# Fitting a nanobody to a beta-hydroxyacyl-ACP dehydratase

The target is a beta-hydroxyacyl-ACP dehydratase from Actinomycetes, possibly one domain of a larger protein. Its site lies mostly on beta strands that display both acidic and basic side chains.

Target sequence: MTTTTTTTTSYDTPALLNLLPHRPPILMIDRLEVAEDGSSATGYKSIGIDEPCFQETEATGSKAYPHALIVESLGQAAAALWLHREAGSPEAAGTLYFAKAEGVTFLRDVFPGDELVHEIRFDRSIRGTAFMSGRTLLNGEQVTVVESIIAAAR

Starting nanobody (VHH): QVQLQESGGGLVQAGGSLRLSCTASGRSISLYFMGWFRQAPGKEREFVATVTGKLGNTDYADSVKGRFTISRDNAKNTVYLQMNSLKPEDTAVYYCAAASFGRIYSASDVDYWGQGTQVTVSS

Predicted structure:
């Protein structure tokens, strides 16, 4: 213990590989910070020009990162928060069986070189099903909002 | 920034009705989670009602369920609280609340507050 109480648990990439089943190039978050009480998390994703989604031909000018991948990246941050909260539980042992996102709104495009910041809030858990909310920020401004994220183990 | 201004409060007899309005300025509230809280003298601010952004799902405190209805009109950037069958216990300052994301059930969930409007229910 040094000077102040940290309020987060940090997952770097190796820690995320131990927490989530996803692997590059399918793993779409670089790191995660989880609040001390597990009530929220912040996930980070730098968009690289060399990602598979940019290897199709003929995009003149800049090519936007696909909306579906923003949601997938945000969803992985939500899954990581859920698995963090369920650590040590036999019911949640390492496998996400199911996730759903509802009320998704895309506000602006994002591009290679951008760093996405996913903010996730835990709402509640009911019989092994977790309900969360999320948004993705770029430079402090919302680019995507997801009103409901539903995750379950099995 | 979002600024919230409530209106529609006043004095009403028990059994009566009032409709509160909360008009936002600065940004569209179409994606915001909106809610109403109230604070009676000497008590802490308590949850009354909430409505989600795009999906429009609502929820209510047990004490007002069946009597109060929250709604929103995104074209007018406004949230309403229709209060029916009012009781003296409903006397309080009513506050409009907004959160940029995340459900609103407690004061700690709220990002922006209105200034409040007084509702007084006489017996």
């Amino acid at each position: 213990m040094t000077t102040t109480t940290t309020t987060t648990t940090s997952y770097d990439t190796p820690a995320l590989l131990n927490l989530l089943p996803h692997r590059p190039p399918i793993l779409m978050i670089d790191r995660l910070e989880v609040a001390e009480d597990g009530s929220s998390a912040t996930g980070y994703k730098s968009i690289g020009i060399d990602e598979p989604c940019f290897q199709e031909t003929e995009a003149t000018g800049s090519k936007a990162y696909p909306h579906a991948l923003i949601v997938e990246s945000l969803g992985q941050a939500a899954a990581a928060l859920w698995l963090h909260r369920e650590a040590g539980s036999p019911e949640a042992a390492g496998t996400l069986y199911f996730a759903k996102a509802e009320g998704v709104t895309f506000l602006r495009d994002v591009f290679p070189g951008d760093e996405l910041v996913h903010e996730i809030r835990f709402d509640r858990s009911i019989r092994g099903t977790a309900f969360m909310s999320g948004r993705t920020l770029l430079n402090g401004e919302q680019v995507t909002v997801v009103e409901s994220i539903i995750a379950a183990a099995r | 920034q979002v600024q919230l201004q409530e209106s529609g409060g006043g004095l009403v007899q028990a059994g009566g009705s009032l409709r509160l309005s909360c008009t936002a300025s600065g940004r569209s509230i179409s994606l915001y989670f909106m809610g109403w809280f109230r604070q009676a003298p000497g008590k802490e601010r308590e949850f009354v009602a909430t409505v989600t952004g795009k999906l429009g799902n609502t929820d209510y405190a047990d004490s007002v369920k069946g009597r109060f209805t929250i709604s929103r009109d995104n074209a007018k950037n406004t949230v309403y609280l229709q209060m029916n069958s009012l009781k003296p216990e409903d006397t309080a300052v009513y506050y409009c609340a907004a959160a940029s994301f995340g459900r609103i059930y407690s004061a700690s969930d709220v990002d922006y507050w209105g200034q409040g409007t007084q509702v007084t229910v006489s017996s």

All structures and binding outcomes here are computed predictions, not measurements. Numbering is sequential along each chain rather than by an antibody scheme, and residues belong to the binder unless marked as the target's.

At the start, CDR1 rests on target T105, L107 and E147, CDR2 meets target E102 to V104 and E147, and CDR3 lies around target R121, D123 and R135. Each mutant is made from, and compared with, the current lead, initially this design.

## CDR3 and the surroundings of target E147

Problem. Rate S100A+Y105R as positive, negative or null for affinity.

Solution. Positive, the prediction says, and this mutant becomes the current lead. In CDR3, Y105 only grazes target D123, whereas R105 forms a salt bridge with it, despite the like charge of target R124 nearby. A100, like the serine, brushes target R135 and Q142. Elsewhere, D111 gains a salt bridge to target R121. Better charge pairing is a plausible cause, though neither mutation is tested alone.

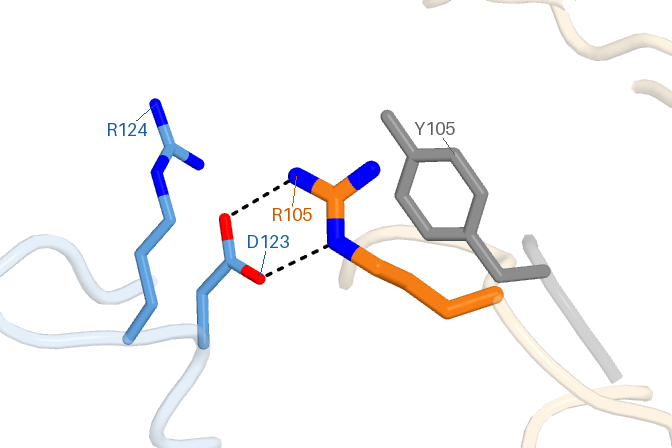
Y105R beside target D123 and R124, with the old side chain gray, the new one orange and target residues blue. Here and below, any dashes link polar atoms that lie close in one sampled model; only those that persist from model to model count as bonds in the text.

Problem. Would ordering L31D+T52S+G53W give a better binder than the current lead?

Solution. No, a far worse one is predicted, with no reliable placement on the target. In the lead, L31 of CDR1 rests against target T105 and L107, while T52 and the G53 backbone in CDR2 hydrogen-bond to target E147. Aspartate brings charge to a partly nonpolar contact, and tryptophan may not fit where glycine does.

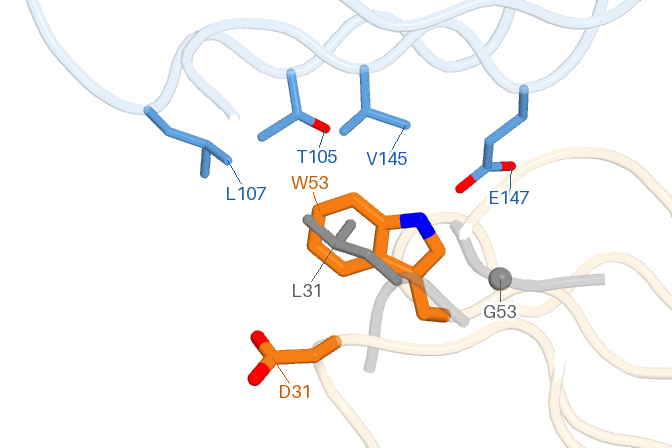
G53W and L31D with target T105, L107, V145 and E147.

Problem. Gain, loss or no change from G56A+A100S+R103P?

Solution. Essentially no change is computed, so the lead stays. Positions 56 in CDR2 and 100 in CDR3 remain at the fringe of the interface. P103 loses the arginine's salt bridge to target D123 but still lies against that residue, and it removes a positive charge near target R124. Lost attraction and relieved repulsion may cancel.

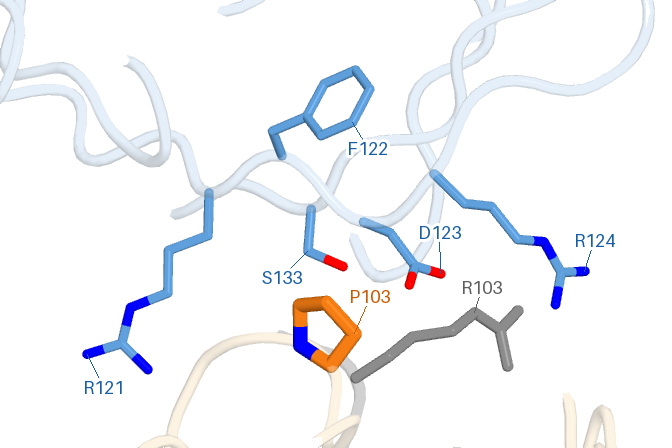
R103P with target R121 to R124 and S133.

Problem. Is K54P+G102D worth making?

Solution. Probably not, as binding is predicted to fall sharply. The lead's K54, in CDR2, lies over target G103 and hydrogen-bonds to the backbone of target V104, while its own backbone bonds to target E147. The mutant has no dependable pose. Proline lacks the amide hydrogen to donate to a carboxylate, and aspartate may crowd CDR3 where G102 skims target R121 and S133.

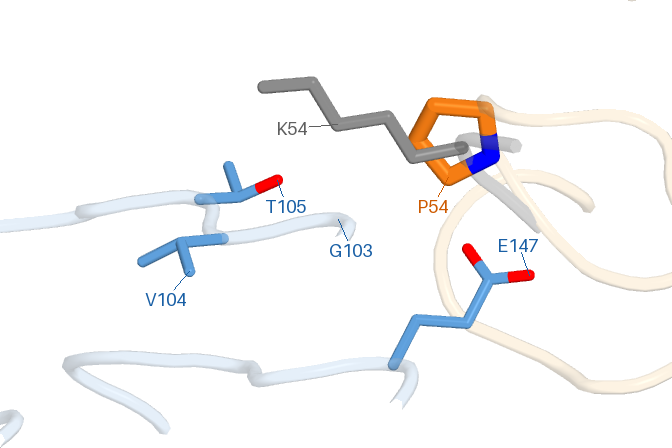
K54P, laid onto the earlier design's pose, with target G103, V104, T105 and E147.

Problem. Is T52K+A99E positive, negative or null for affinity?

Solution. Strongly negative, by prediction. On paper the charges match, since T52 hydrogen-bonds to target E147 and A99 in CDR3 sits just within reach of target R121. Yet no convincing complex emerges. Long, charged side chains may be hard to accommodate at these loop bases, even with an opposite charge nearby.

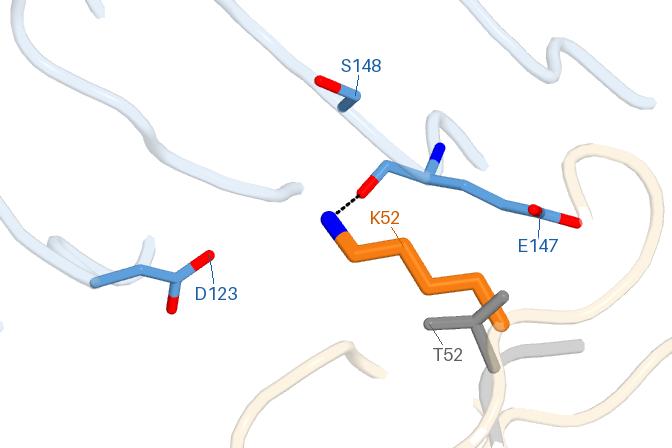
T52K with target D123, E147 and S148.

Problem. Would G56R+G102E+D109S deliver a better binder?

Solution. No, a much poorer one is expected. The original residues make only glancing contact: G56 with target E147, and CDR3's G102 and D109 with target R121. The mutant cannot be placed with confidence, and those faint contacts do not explain why. Glycine 102 is again replaced, hinting that its small size or flexibility matters.

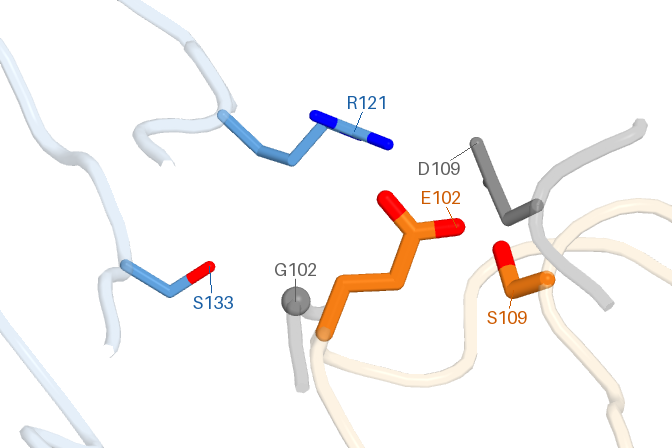
G102E and D109S with target R121 and S133.

## CDR1 and CDR2 along the strands

Problem. Does L31T+L55T bring a gain, a loss or no change?

Solution. A predicted gain, and both mutations enter the current lead. T31 keeps contact with target T105 and trades target L107 for V145. In CDR2, T55 gives up leucine's packing against target E102, G103 and E147, but keeps the backbone bond to that last glutamate and adds a side-chain hydrogen bond. Meanwhile, T52 loses its bond to target E147, and R27 gains a salt bridge to target E141. The benefit could come from either loop.

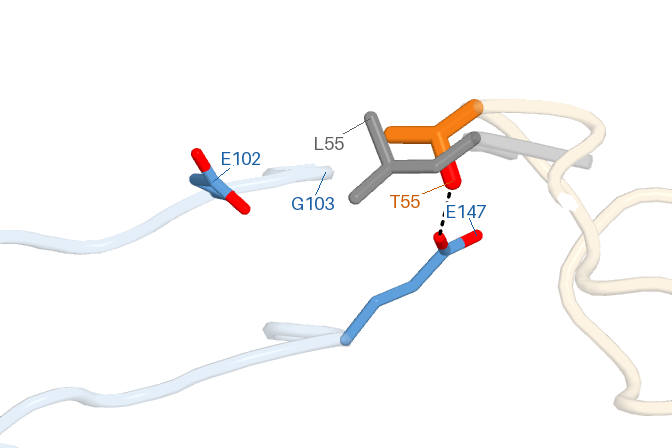
L55T with target E102, G103 and E147.

Problem. Consider F33Y+K54S+D111E. Worth it?

Solution. Probably not; a large drop in binding is predicted. Y33 in CDR1 adds a hydrogen bond to the backbone of target E147, and the S54 side chain bonds to that residue too. However, the lysine's contacts with target G103 and V104 vanish, and E111 in CDR3 fails to keep the salt bridge to target R121. The new hydrogen bonds apparently cannot repay these losses.

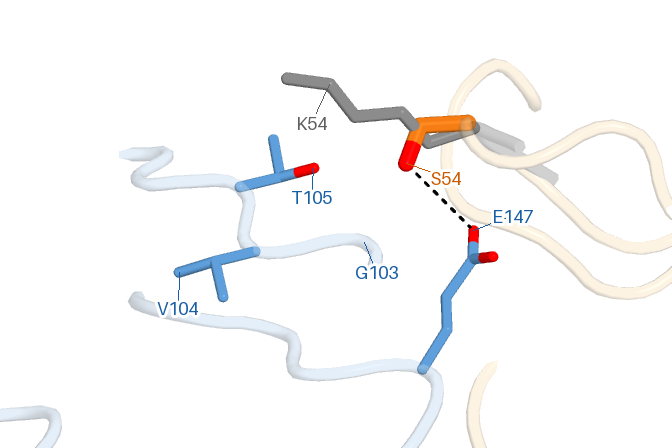
K54S with target G103, V104, T105 and E147.

## CDR3 side chains and the CDR2 backbone

Problem. Rate the effect of A100L+R105M on affinity: positive, negative or null?

Solution. Negative, by a wide computed margin. Uncharged M105 loses the salt bridge to target D123 and finds no lasting contact in its place. L100, though larger than alanine, still hardly reaches target R135 and Q142. The mutant seems to surrender a charge pair while adding unproductive bulk.

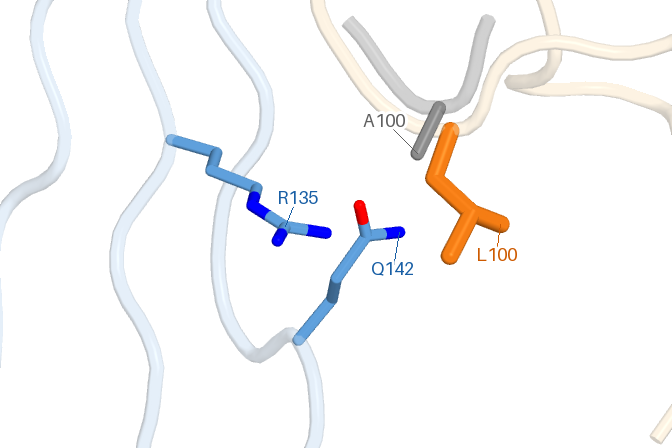
A100L with target R135 and Q142.

Problem. Would ordering G53N+K54P+R103S improve on the current lead?

Solution. No, far weaker binding is predicted, and the mutant finds no trustworthy pose. In the lead, the G53 and K54 backbones bond to target E147, and R103 pairs with target D123. Since an earlier mutant loses R103 without net harm, suspicion falls on distortion of the CDR2 backbone.

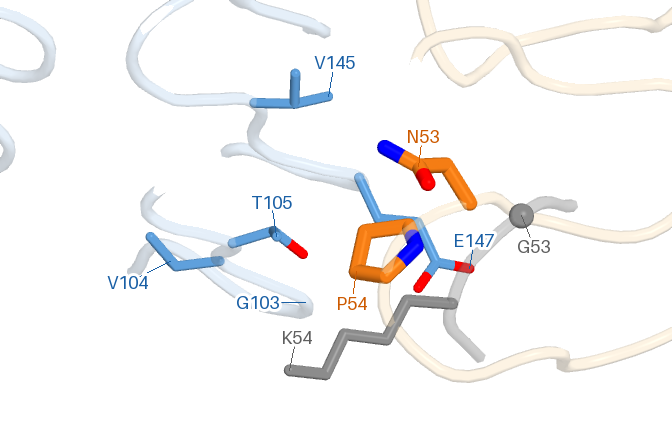
K54P and G53N with target G103 to T105, V145 and E147.

Problem. A100K+R103N: gain, loss or no change?

Solution. A loss is predicted. N103 turns the salt bridge with target D123 into a hydrogen bond, while K100 brings positive charge near target R135 with little contact. The salt bridges from R27 to target E141 and from D111 to target R121 also disappear, as does T31's contact with target V145, suggesting a shift across the interface.

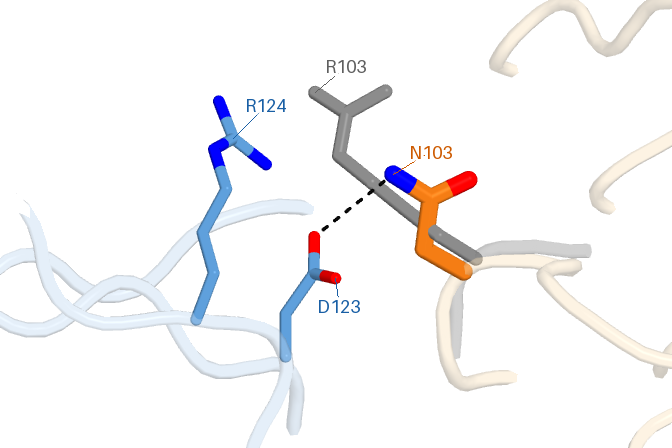
R103N with target D123 and R124.

Problem. Is F101W+D111I worth trying?

Solution. Probably not, because modelled binding falls steeply. The lead's F101, in CDR3, nestles among target E119 to R121 and S133 to R135, with its backbone bonded to target R121. The mutant has no credible docking arrangement. Tryptophan may be too large for that hollow, and isoleucine cannot reproduce D111's salt bridge to target R121.

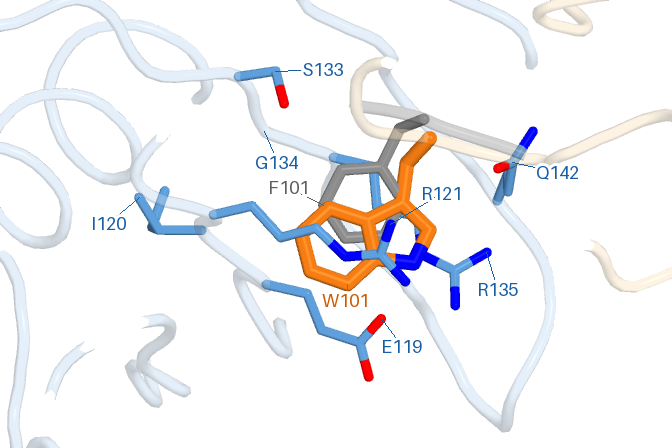
F101W with target E119 to R121, S133 to R135 and Q142.

## Around target E147 and target G134

Problem. Positive, negative or null for affinity: F33V+T55L+G56I?

Solution. Positive, as modelled, making this the current lead. Restored L55 again covers target E102, G103 and E147, and T52 regains its hydrogen bond to that last glutamate. V33 gives up phenylalanine's contact with target E147, I56 makes no steady contact, and D111 loses its salt bridge. CDR2 may simply sit better. The result also suggests that T55 is not essential to the earlier gain.

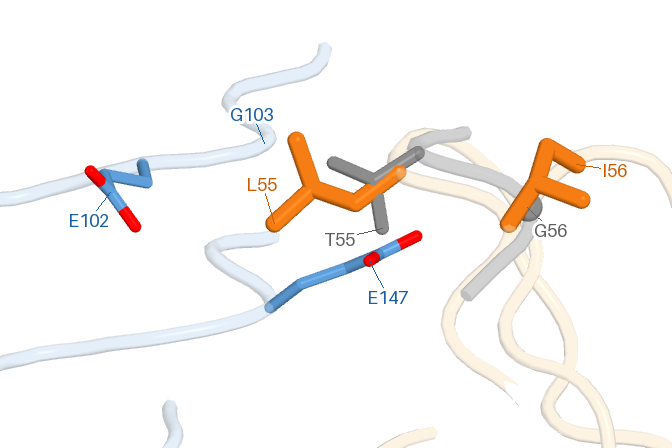
T55L and G56I with target E102, G103 and E147.

Problem. Would T52K+F101Y+G102N be a better binder to order?

Solution. No, it is predicted to be much worse. K52 lies against target E147 and bonds to its backbone, replacing threonine's hydrogen bond. Y101 occupies phenylalanine's hollow but loses the backbone bond to target R121, against which N102 now presses. The added hydroxyl or the loss of glycine may push CDR3 out of register.

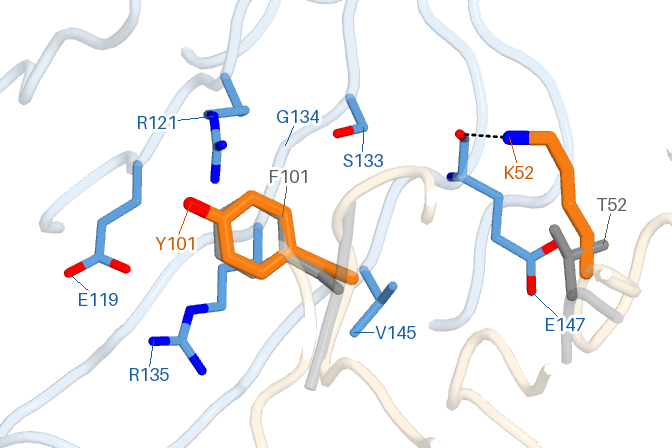
F101Y and T52K with target residues including R121, G134, R135 and E147.

Problem. Should T52L+L55Q+F101L give a gain, a loss or no change?

Solution. A heavy loss is computed, with no well-defined complex. L52 has no hydroxyl to offer target E147, Q55 puts a polar amide where leucine covers target E102 and G103, and L101 removes the flat ring over target G134. Any of these could contribute.

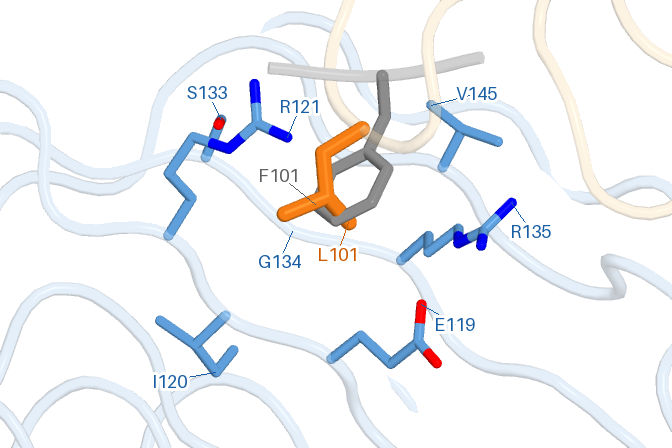
F101L with target E119 to R121, S133 to R135 and V145.

Problem. What about G53P+A100F+F101L: is it worthwhile?

Solution. Probably not; predicted binding is far lower, and the lead stands. P53 touches target E147 but loses glycine's backbone bond to it. F100 leans on target R135, L101 keeps phenylalanine's partners, and new hydrogen bonds join T31 to target Q142 and the G102 backbone to target S133. The contacts explain so large a fall poorly, although the missing CDR2 bond or a looser fit at 101 may be responsible.

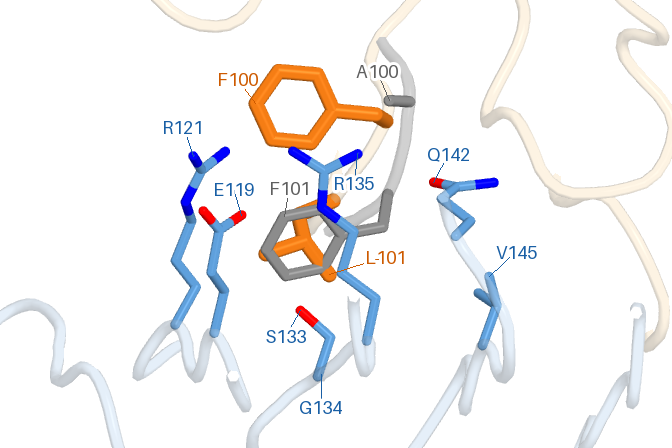
F101L and A100F with target residues including R121, S133, R135 and Q142.

## The whole interface

The best design carries L31T+F33V+G56I+S100A+Y105R. It has a confidently modelled interface and is predicted to bind far better than the start.

Final sequence: QVQLQESGGGLVQAGGSLRLSCTASGRSISTYVMGWFRQAPGKEREFVATVTGKLINTDYADSVKGRFTISRDNAKNTVYLQMNSLKPEDTAVYYCAAAAFGRIRSASDVDYWGQGTQVTVSS

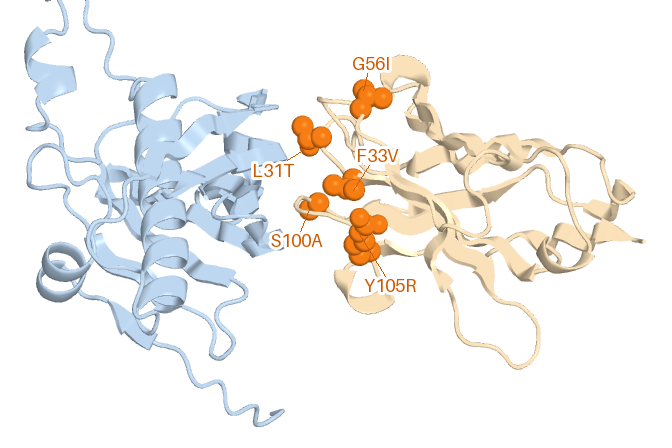
The final complex, with the target pale blue, the binder pale orange and side chains that differ from the start as orange spheres.

Because every mutant combines mutations, preferences at single positions are inferences. The predictions favor a CDR2 that cradles target E147, using the T52 hydroxyl and the backbone of G53, K54 and L55, with the lysine and leucine side chains covering target G103. In CDR3 they favor phenylalanine at 101, seated between target R121 and R135 and flanked by a small residue at 100 and glycine at 102.

Around these anchors, T31 meets target T105 and V145, R27 pairs with target E141, and R103 pairs with target D123. Individual salt bridges appear negotiable: one mutant replaces R103 at no net cost, and the best design retains neither the R105 nor the D111 bridge. Positions 33 and 56 accept branched nonpolar side chains without steady target contact.

The predictions disfavor mutants with proline at 53 or 54, longer side chains at 52, bulk at 100, or replacements for G53, F101 or G102. They favor preserving the backbone hydrogen bonds and close fit of these loops over adding contacts or matching nearby charges at their expense.